# Reading a nanobody's interface with an NMDAR2C-annotated target

The binder covers a patch of helices and neighbouring loops on a Verrucomicrobiota protein annotated as the N-methyl-D-aspartate receptor NMDAR2C subunit, possibly one domain of it. It is a 120-residue nanobody that makes contact through its three CDR loops and part of its framework.

Target sequence: MDWYVRLSAAYSETHRYYHNQQHIFECLAEFASARCLARQPGIVDLALWFHDAVYDPRSSDNEERSAELAQRSCADAGLSQDAARTVAQLVMATKTHECTGDLDAAMMVDVDLSILGRDVDRFCEYERQIRQEYAWVPDPIFASKRAEILNRFLSRPRLFTTDWFFRKYELQARQNLELSIQNLTSSLA

Starting nanobody: QVKLQQSGGGLVQPGGSLRLSCAASESIFRLDSMGWYRQAPGNQRELVATILSYGRLYYADSVKGRFTISRDNAKNTVYLQMNNLEPGDTAVYYCNLYRTYGYRIGDEYWGQGTQVTVSS

A model of the two together, with the target as the first chain:
């Protein structure tokens, strides 16, 4: 089975407001601009395609299931066992944000987080899209938990690990997160 | 996997009081949101009260001033003190926990439900 056809169907699912085909194309475009900095850019491309292949906002194992799908699909398409395993490991990096010393994992995480540093209009759209994916969570609970997650990002010394994404997005991302937290906490009446 | 065990429901006269308890099988984290929903027959389940991150309390307008939510972290237990009960409070009450994993809203857990009946 052609993995491209399978992924296109997954990223077209109606419950996906942010984690859809647009997200994947945005990630690929962000990586393309920094591609020469990666050790294995083709492996990173594949990992980006697969990293949200399984997505259920109610589930805690989306990344594991996406990584398993990626490894199987890459092996079935003729990639070596080592290459398929590397794709899966890069998909897993988007869950843990633990990529110390691995440049390609740092690139994966920074690309995935690059949405936070986009201009205000796209960031606000992203926030509305995320809210829609969590429509099943009541407003006071969503606002509280989302603000805590965004504060956790702000507590980091750097949002972006690589110098390229840091220079491009760090300042705008922090401004976007501060604005979002302010809006979320003010809505807690 | 977190398991939520509820207790404390029952039959009470209008104006009476009940205390619901919900014990978690694991430690309750500061980022967890934990509270109660209720569902009367023929109605959708509605949020009644919850303890949010940083200990902020939320109450539905219909229960403000009558219900008090509290937490005992040493016992991994959340309580709902329900005073001045009205027939409209009759419902099955469900304990709920939302647990955050890292940088995303995570798993949702539900207790088994407990019947509260307010009638003369």
């Amino acid at each position: 089975m052609d993995w491209y056809v399978r992924l296109s169907a997954a990223y077209s699912e109606t419950h996906r407001y942010y984690h859809n085909q647009q997200h994947i194309f945005e990630c690929l475009a962000e990586f393309a601009s920094a591609r020469c900095l990666a050790r294995q850019p083709g492996i990173v491309d594949l990992a980006l395609w697969f990293h949200d292949a399984v997505y259920d906002p109610r589930s805690s194992d989306n990344e594991e299931r996406s990584a398993e799908l990626a490894q199987r699909s890459c092996a079935d398409a003729g990639l070596s066992q080592d290459a398929a395993r590397t794709v899966a490991q890069l998909v897993m990096a988007t869950k843990t944000h633990e990529c110390t010393g691995d440049l390609d994992a740092a690139m994966m995480v920074d690309v995935d987080l690059s949405i936070l540093g986009r201009d205000v209009d796209r960031f606000c759209e992203y926030e509305r899209q995320i809210r829609q994916e969590y429509a099943w969570v009541p407003d006071p609970i969503f606002a509280s938990k989302r603000a805590e997650i965004l504060n956790r990002f702000l507590s980091r010394p750097r949002l972006f690990t690589t110098d390229w994404f840091f220079r491009k997005y760090e300042l705008q991302a922090r401004q976007n997160l501060e604005l979002s937290i302010q809006n979320l906490t003010s809505s807690l009446a | 996997q977190v398991k939520l065990q509820q207790s404390g429901g029952g039959l009470v006269q209008p104006g009476g009081s009940l205390r619901l308890s919900c014990a978690a099988s694991e430690s309750i984290f500061r980022l967890d949101s934990m509270g109660w929903y209720r569902q009367a027959p023929g109605n959708q389940r509605e949020l009644v009260a919850t303890i949010l991150s940083y200990g902020r309390l939320y109450y539905a307008d219909s229960v403000k001033g009558r219900f008090t939510i509290s937490r005992d972290n040493a016992k991994n237990t959340v309580y709902l003190q329900m005073n001045n009960l009205e027939p409209g409070d009759t419902a099955v009450y469900y304990c709920n926990l939302y647990r955050t994993y890292g940088y995303r809203i995570g798993d949702e857990y539900w207790g088994q439900g407990t019947q509260v009946t307010v009638s003369s």

All structures and outcomes here are model predictions, not experimental results. Numbering runs sequentially along each chain, without an antibody scheme. Every replacement is in the binder, and each mutant is compared with the baseline, the best design so far.

## CDR2's edge and the middle of CDR3

Q: Ser53 in CDR2 only grazes the target's Ser144 and Glu148. Is S53R predicted to be favourable or unfavourable for binding?

A: Unfavourable, so serine stays. Arginine rests against the target's Glu148 without forming a salt bridge, and its bulk may be awkward here.

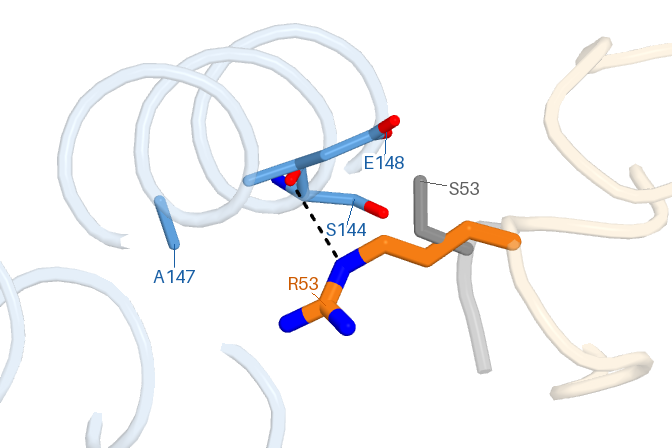
S53R near the target's Ser144, Ala147 and Glu148, with the old side chain gray, the new one orange and target residues blue. Dashes in these pictures mark polar contacts in a single prediction; some don't hold up in repeat predictions, and the text doesn't count them.

Q: Ile105 in CDR3 nestles against the target's Tyr134, Phe142 and Lys145. Would I105V be worth keeping?

A: No, predicted binding declines sharply. The model cannot place this mutant reliably. Valine is just one carbon shorter, which suggests that this hydrophobic site needs precise filling.

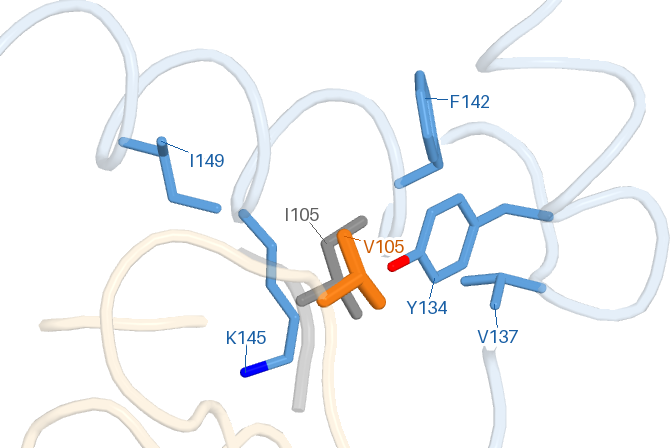
I105V among the target's Tyr134, Phe142 and Lys145.

Q: Arg104 in CDR3 hydrogen-bonds to the backbone of the target's Ser59. What happens to binding with R104K?

A: Predicted binding stays put, and the baseline stands. Lysine trades that bond for a salt bridge with the target's Glu63, while the binder's Tyr103 gains a hydrogen bond to target Glu98. Either positive side chain appears to find a partner.

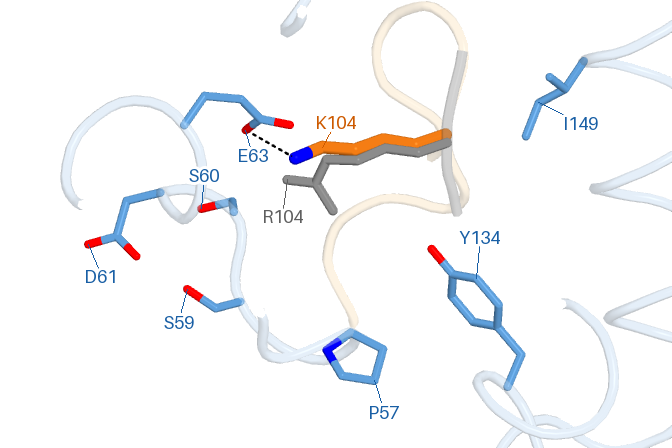
R104K near the target's Ser59 and Glu63.

## Around the target's Tyr134 to Glu148 stretch

Q: Tyr98 in CDR3 lies against the target's Trp136, Val137 and Ile141. Does Y98S make the nanobody a weaker binder?

A: Yes, much weaker in the prediction, with no dependable binding arrangement. Serine is probably too small and polar to cover this hydrophobic patch.

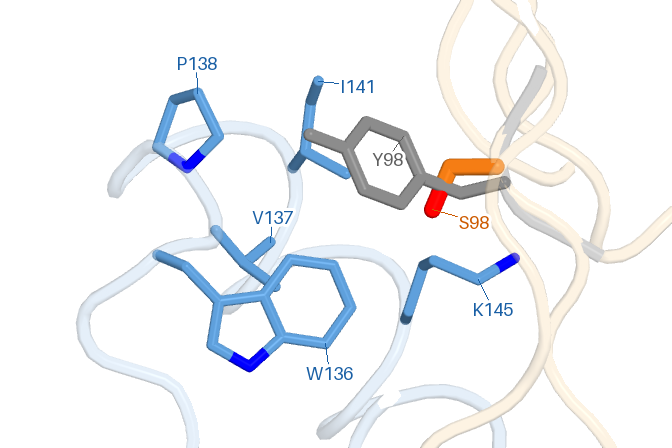
Y98S overlaid on the baseline's pose, beside the target's Trp136, Val137 and Ile141.

Q: The binder's Ile105 contacts the target's Tyr134, Phe142 and Lys145. Is I105E favourable or unfavourable?

A: Strongly unfavourable for predicted binding, and the mutant's placement is uncertain. Despite the nearby lysine, burying a charge beside two aromatic rings is likely costly.

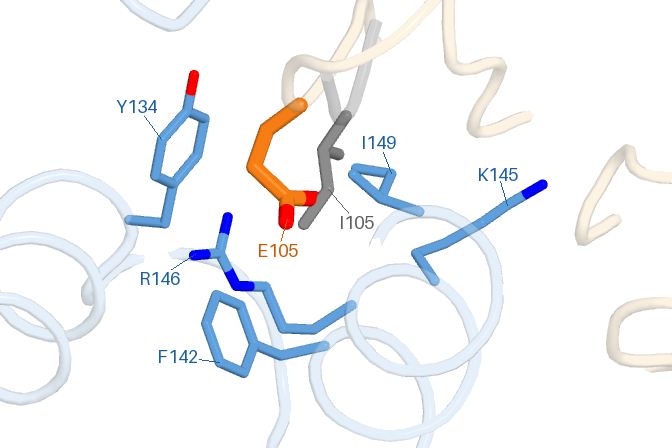
I105E among the target's Tyr134, Phe142, Lys145 and Arg146.

Q: Asp32 in CDR1 brushes the target's Lys145, and Leu52 in CDR2 meets its Ile141 and Ser144. Glu108 in CDR3 forms a salt bridge with target Arg58 and touches Trp136. Would D32E+L52M+E108Y be worth adopting?

A: No, predicted binding falls steeply, and no trustworthy complex emerges. Tyrosine cannot keep the salt bridge, but any of the three replacements could be responsible.

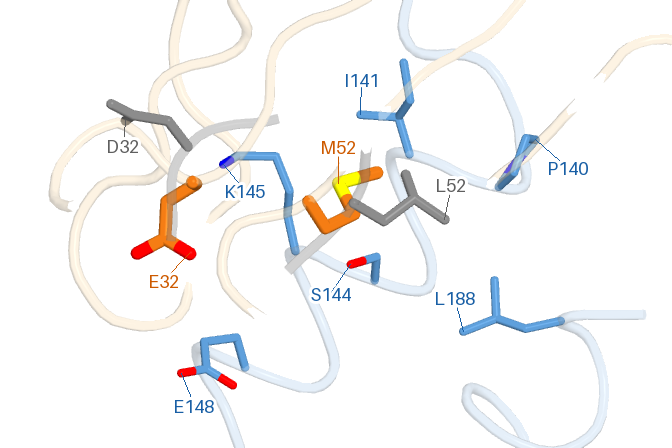
L52M and D32E overlaid on the baseline's pose, near the target's Ile141, Ser144 and Lys145.

Q: Leu31 in CDR1 touches the target's Glu148, and its backbone hydrogen-bonds to target Lys145. What does L31V do to binding?

A: Predicted binding holds steady, so leucine remains. Valine preserves both contacts, plausibly because a backbone bond depends little on side-chain length.

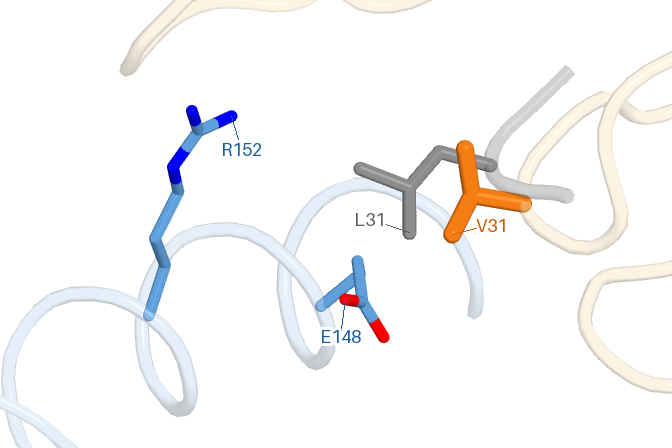
L31V beside the target's Glu148 and Arg152.

Q: Tyr58 in CDR2 rests on the target's Pro140. Does Y58D weaken binding?

A: Yes, predicted binding is far weaker, and the model finds no convincing fit. Aromatic rings stack well on proline, and a short, charged aspartate probably cannot replace that surface.

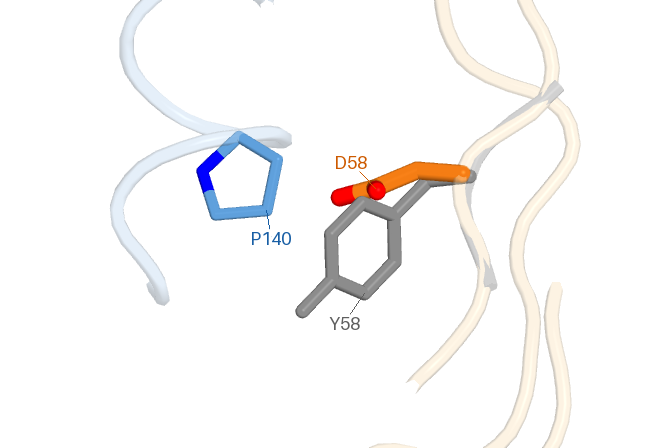
Y58D overlaid on the baseline's pose, next to the target's Pro140.

## CDR3 and the target's Arg58 to Ser60 loop

Q: Asp107 in CDR3 makes only glancing contact with the target's Arg58 and Ser60. Is D107P favourable or unfavourable?

A: Favourable for predicted binding, and this mutant becomes the baseline. Proline settles against the target's Ser60. It may also stiffen CDR3 in a useful shape, while giving up a charge that was contributing little.

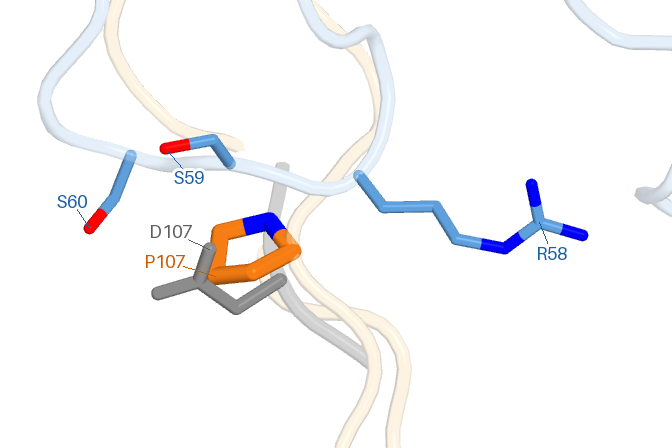
D107P beside the target's Arg58, Ser59 and Ser60.

Q: In this baseline, Ile105 keeps its contacts and adds a backbone hydrogen bond to the target's Tyr134. Would I105T be worth keeping?

A: No, predicted binding drops sharply. Threonine still touches the target's Tyr134 and Lys145 but loses Phe142 and the hydrogen bond. Like valine and glutamate, it seems to lack isoleucine's combination of reach and hydrophobicity.

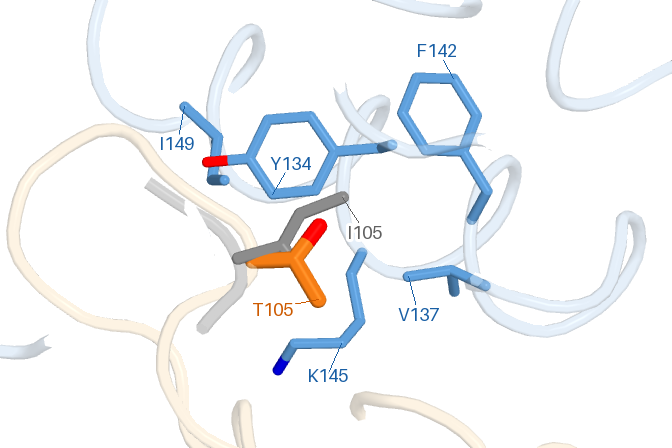
I105T among the target's Tyr134, Phe142 and Lys145.

Q: Ser33 in CDR1 skims the target's Ile141 and Lys145. In CDR3, Tyr98 contacts both of those plus Trp136 and Val137, while Tyr101 touches target Ser60. What happens with S33V+Y98R+Y101E?

A: Predicted binding is about the same, and none is adopted. Val33 makes fuller contact with the target's Ile141 and Lys145. Arg98 retains only Trp136 and Lys145, Glu101 loosens from Ser60, and the binder's Ile105 loses its backbone bond. Gains may offset losses, and arginine's long stem may supply cover that serine could not.

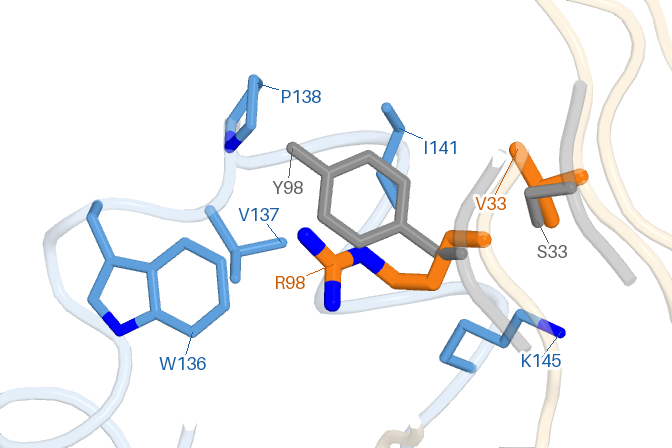
Y98R and S33V near the target's Trp136, Val137, Ile141 and Lys145.

## The target's Ser144 to Phe153 helix and its neighbours

Q: The binder's Ser53 now hydrogen-bonds to the target's Ser144. Does S53T weaken binding?

A: No, predicted binding is essentially unchanged, and serine stays. Threonine keeps that bond and adds one through the backbone. A small hydroxyl side chain seems to fit here more comfortably than arginine.

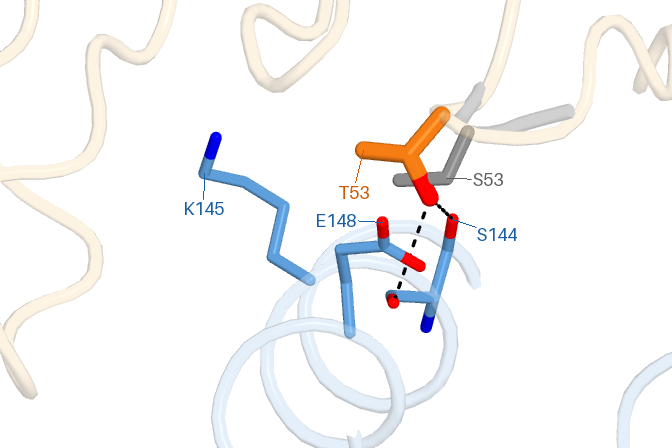
S53T near the target's Ser144, Lys145 and Glu148.

Q: Tyr54 in CDR2 leans on the target's Glu148. In CDR3, Arg99 grazes target Lys145 and Tyr101 meets Ser60. Is Y54F+R99K+Y101F favourable or unfavourable?

A: Neither; it looks neutral in the prediction, so the baseline holds. All three contacts persist, and Phe101 also reaches the target's Lys95. Keeping the rings and the charge apparently preserves what matters in this baseline.

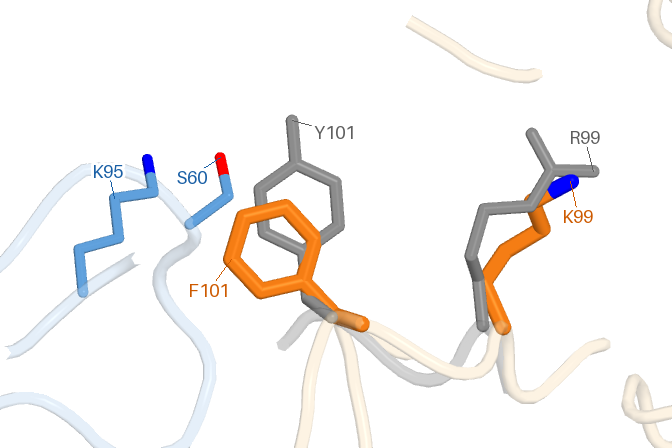
Y101F and R99K, with the target's Ser60 and Lys95.

Q: Tyr103 in CDR3 lies against the target's Thr96, Ile149, Arg152 and Phe153. Would Y103I be worth keeping?

A: Yes, predicted binding improves, making this the baseline. Isoleucine keeps the target's Ile149 and Phe153 and exchanges the other two for His97. The binder's Tyr101 gains a hydrogen bond to target Glu63, while its Gly102 loses one to Arg152. A compact hydrophobic side chain may let the loop settle differently, though the contacts offer no single explanation.

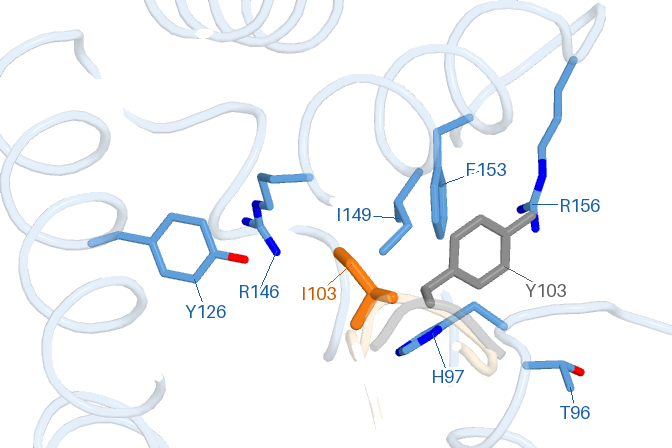
Y103I near the target's Thr96, His97, Ile149 and Phe153.

Q: In CDR3, Tyr98 now touches the target's Trp136 and Ile141, and Ile103 meets its His97, Ile149 and Phe153. The binder's Glu108 pairs with target Arg58 and touches Trp136. What happens with Y98L+I103Y+E108D?

A: Predicted binding increases, and all three are carried forward. Leu98 contacts the target's Trp136, Val137 and Lys145, with a backbone hydrogen bond to that lysine. Tyr103 regains its earlier partners and hydrogen-bonds to target Glu98, while Asp108 keeps both of glutamate's contacts. The binder's Tyr101 and Gly102 bond to target Lys95 and Arg152 respectively, although its Ser53 lets go of Ser144.

No replacement can be credited alone. Since isoleucine was preferred at 103 before, the best residue there may depend on the rest of the loop.

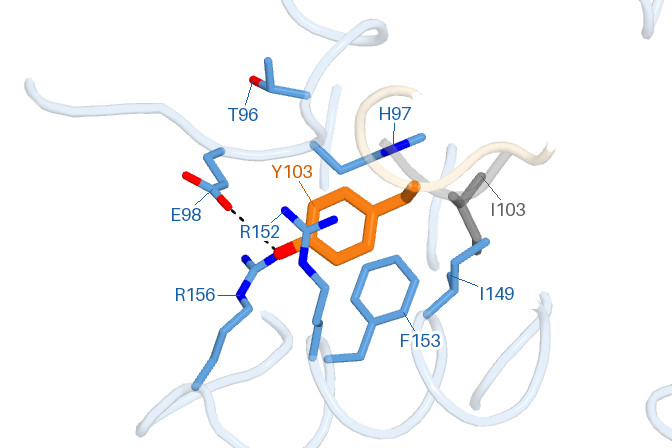
I103Y near the target's Thr96, Glu98, Ile149, Arg152 and Phe153.

## The whole interface

The best design overall carries Y98L+D107P+E108D relative to the start. It is predicted to bind far better, with a confidently modelled interface.

Final nanobody: QVKLQQSGGGLVQPGGSLRLSCAASESIFRLDSMGWYRQAPGNQRELVATILSYGRLYYADSVKGRFTISRDNAKNTVYLQMNNLEPGDTAVYYCNLLRTYGYRIGPDYWGQGTQVTVSS

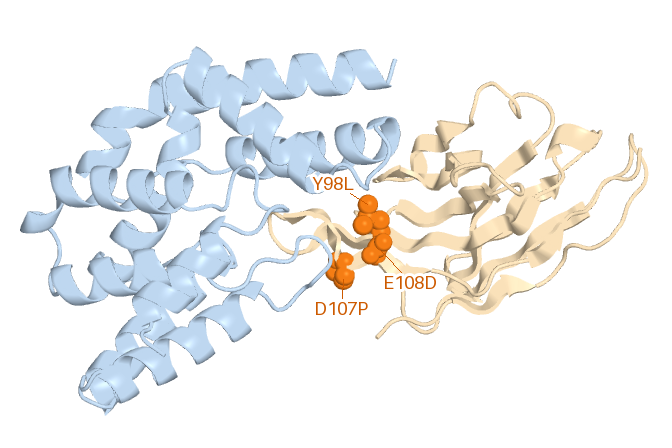
The final complex, with the target pale blue, the binder pale orange and side chains that differ from the start as orange spheres.

The predictions favour a binder that covers the target's hydrophobic sites closely. They call for isoleucine at binder position 105, against the target's Tyr134 and Phe142, and tyrosine at 58, over its Pro140. Position 98 suits a substantial side chain such as leucine against target Trp136 and Val137. Position 103 takes tyrosine or isoleucine, depending on context, against target Ile149 and Phe153.

Around these anchors, the models favour proline at binder position 107 and a small hydroxyl residue at 53. An acidic residue at 108 maintains the salt bridge to the target's Arg58, though its importance is not tested alone. Either arginine or lysine serves at 104, and either leucine or valine at 31. The choices predicted to hurt are a shorter or polar side chain at 105, serine at 98, aspartate at 58 and arginine at 53.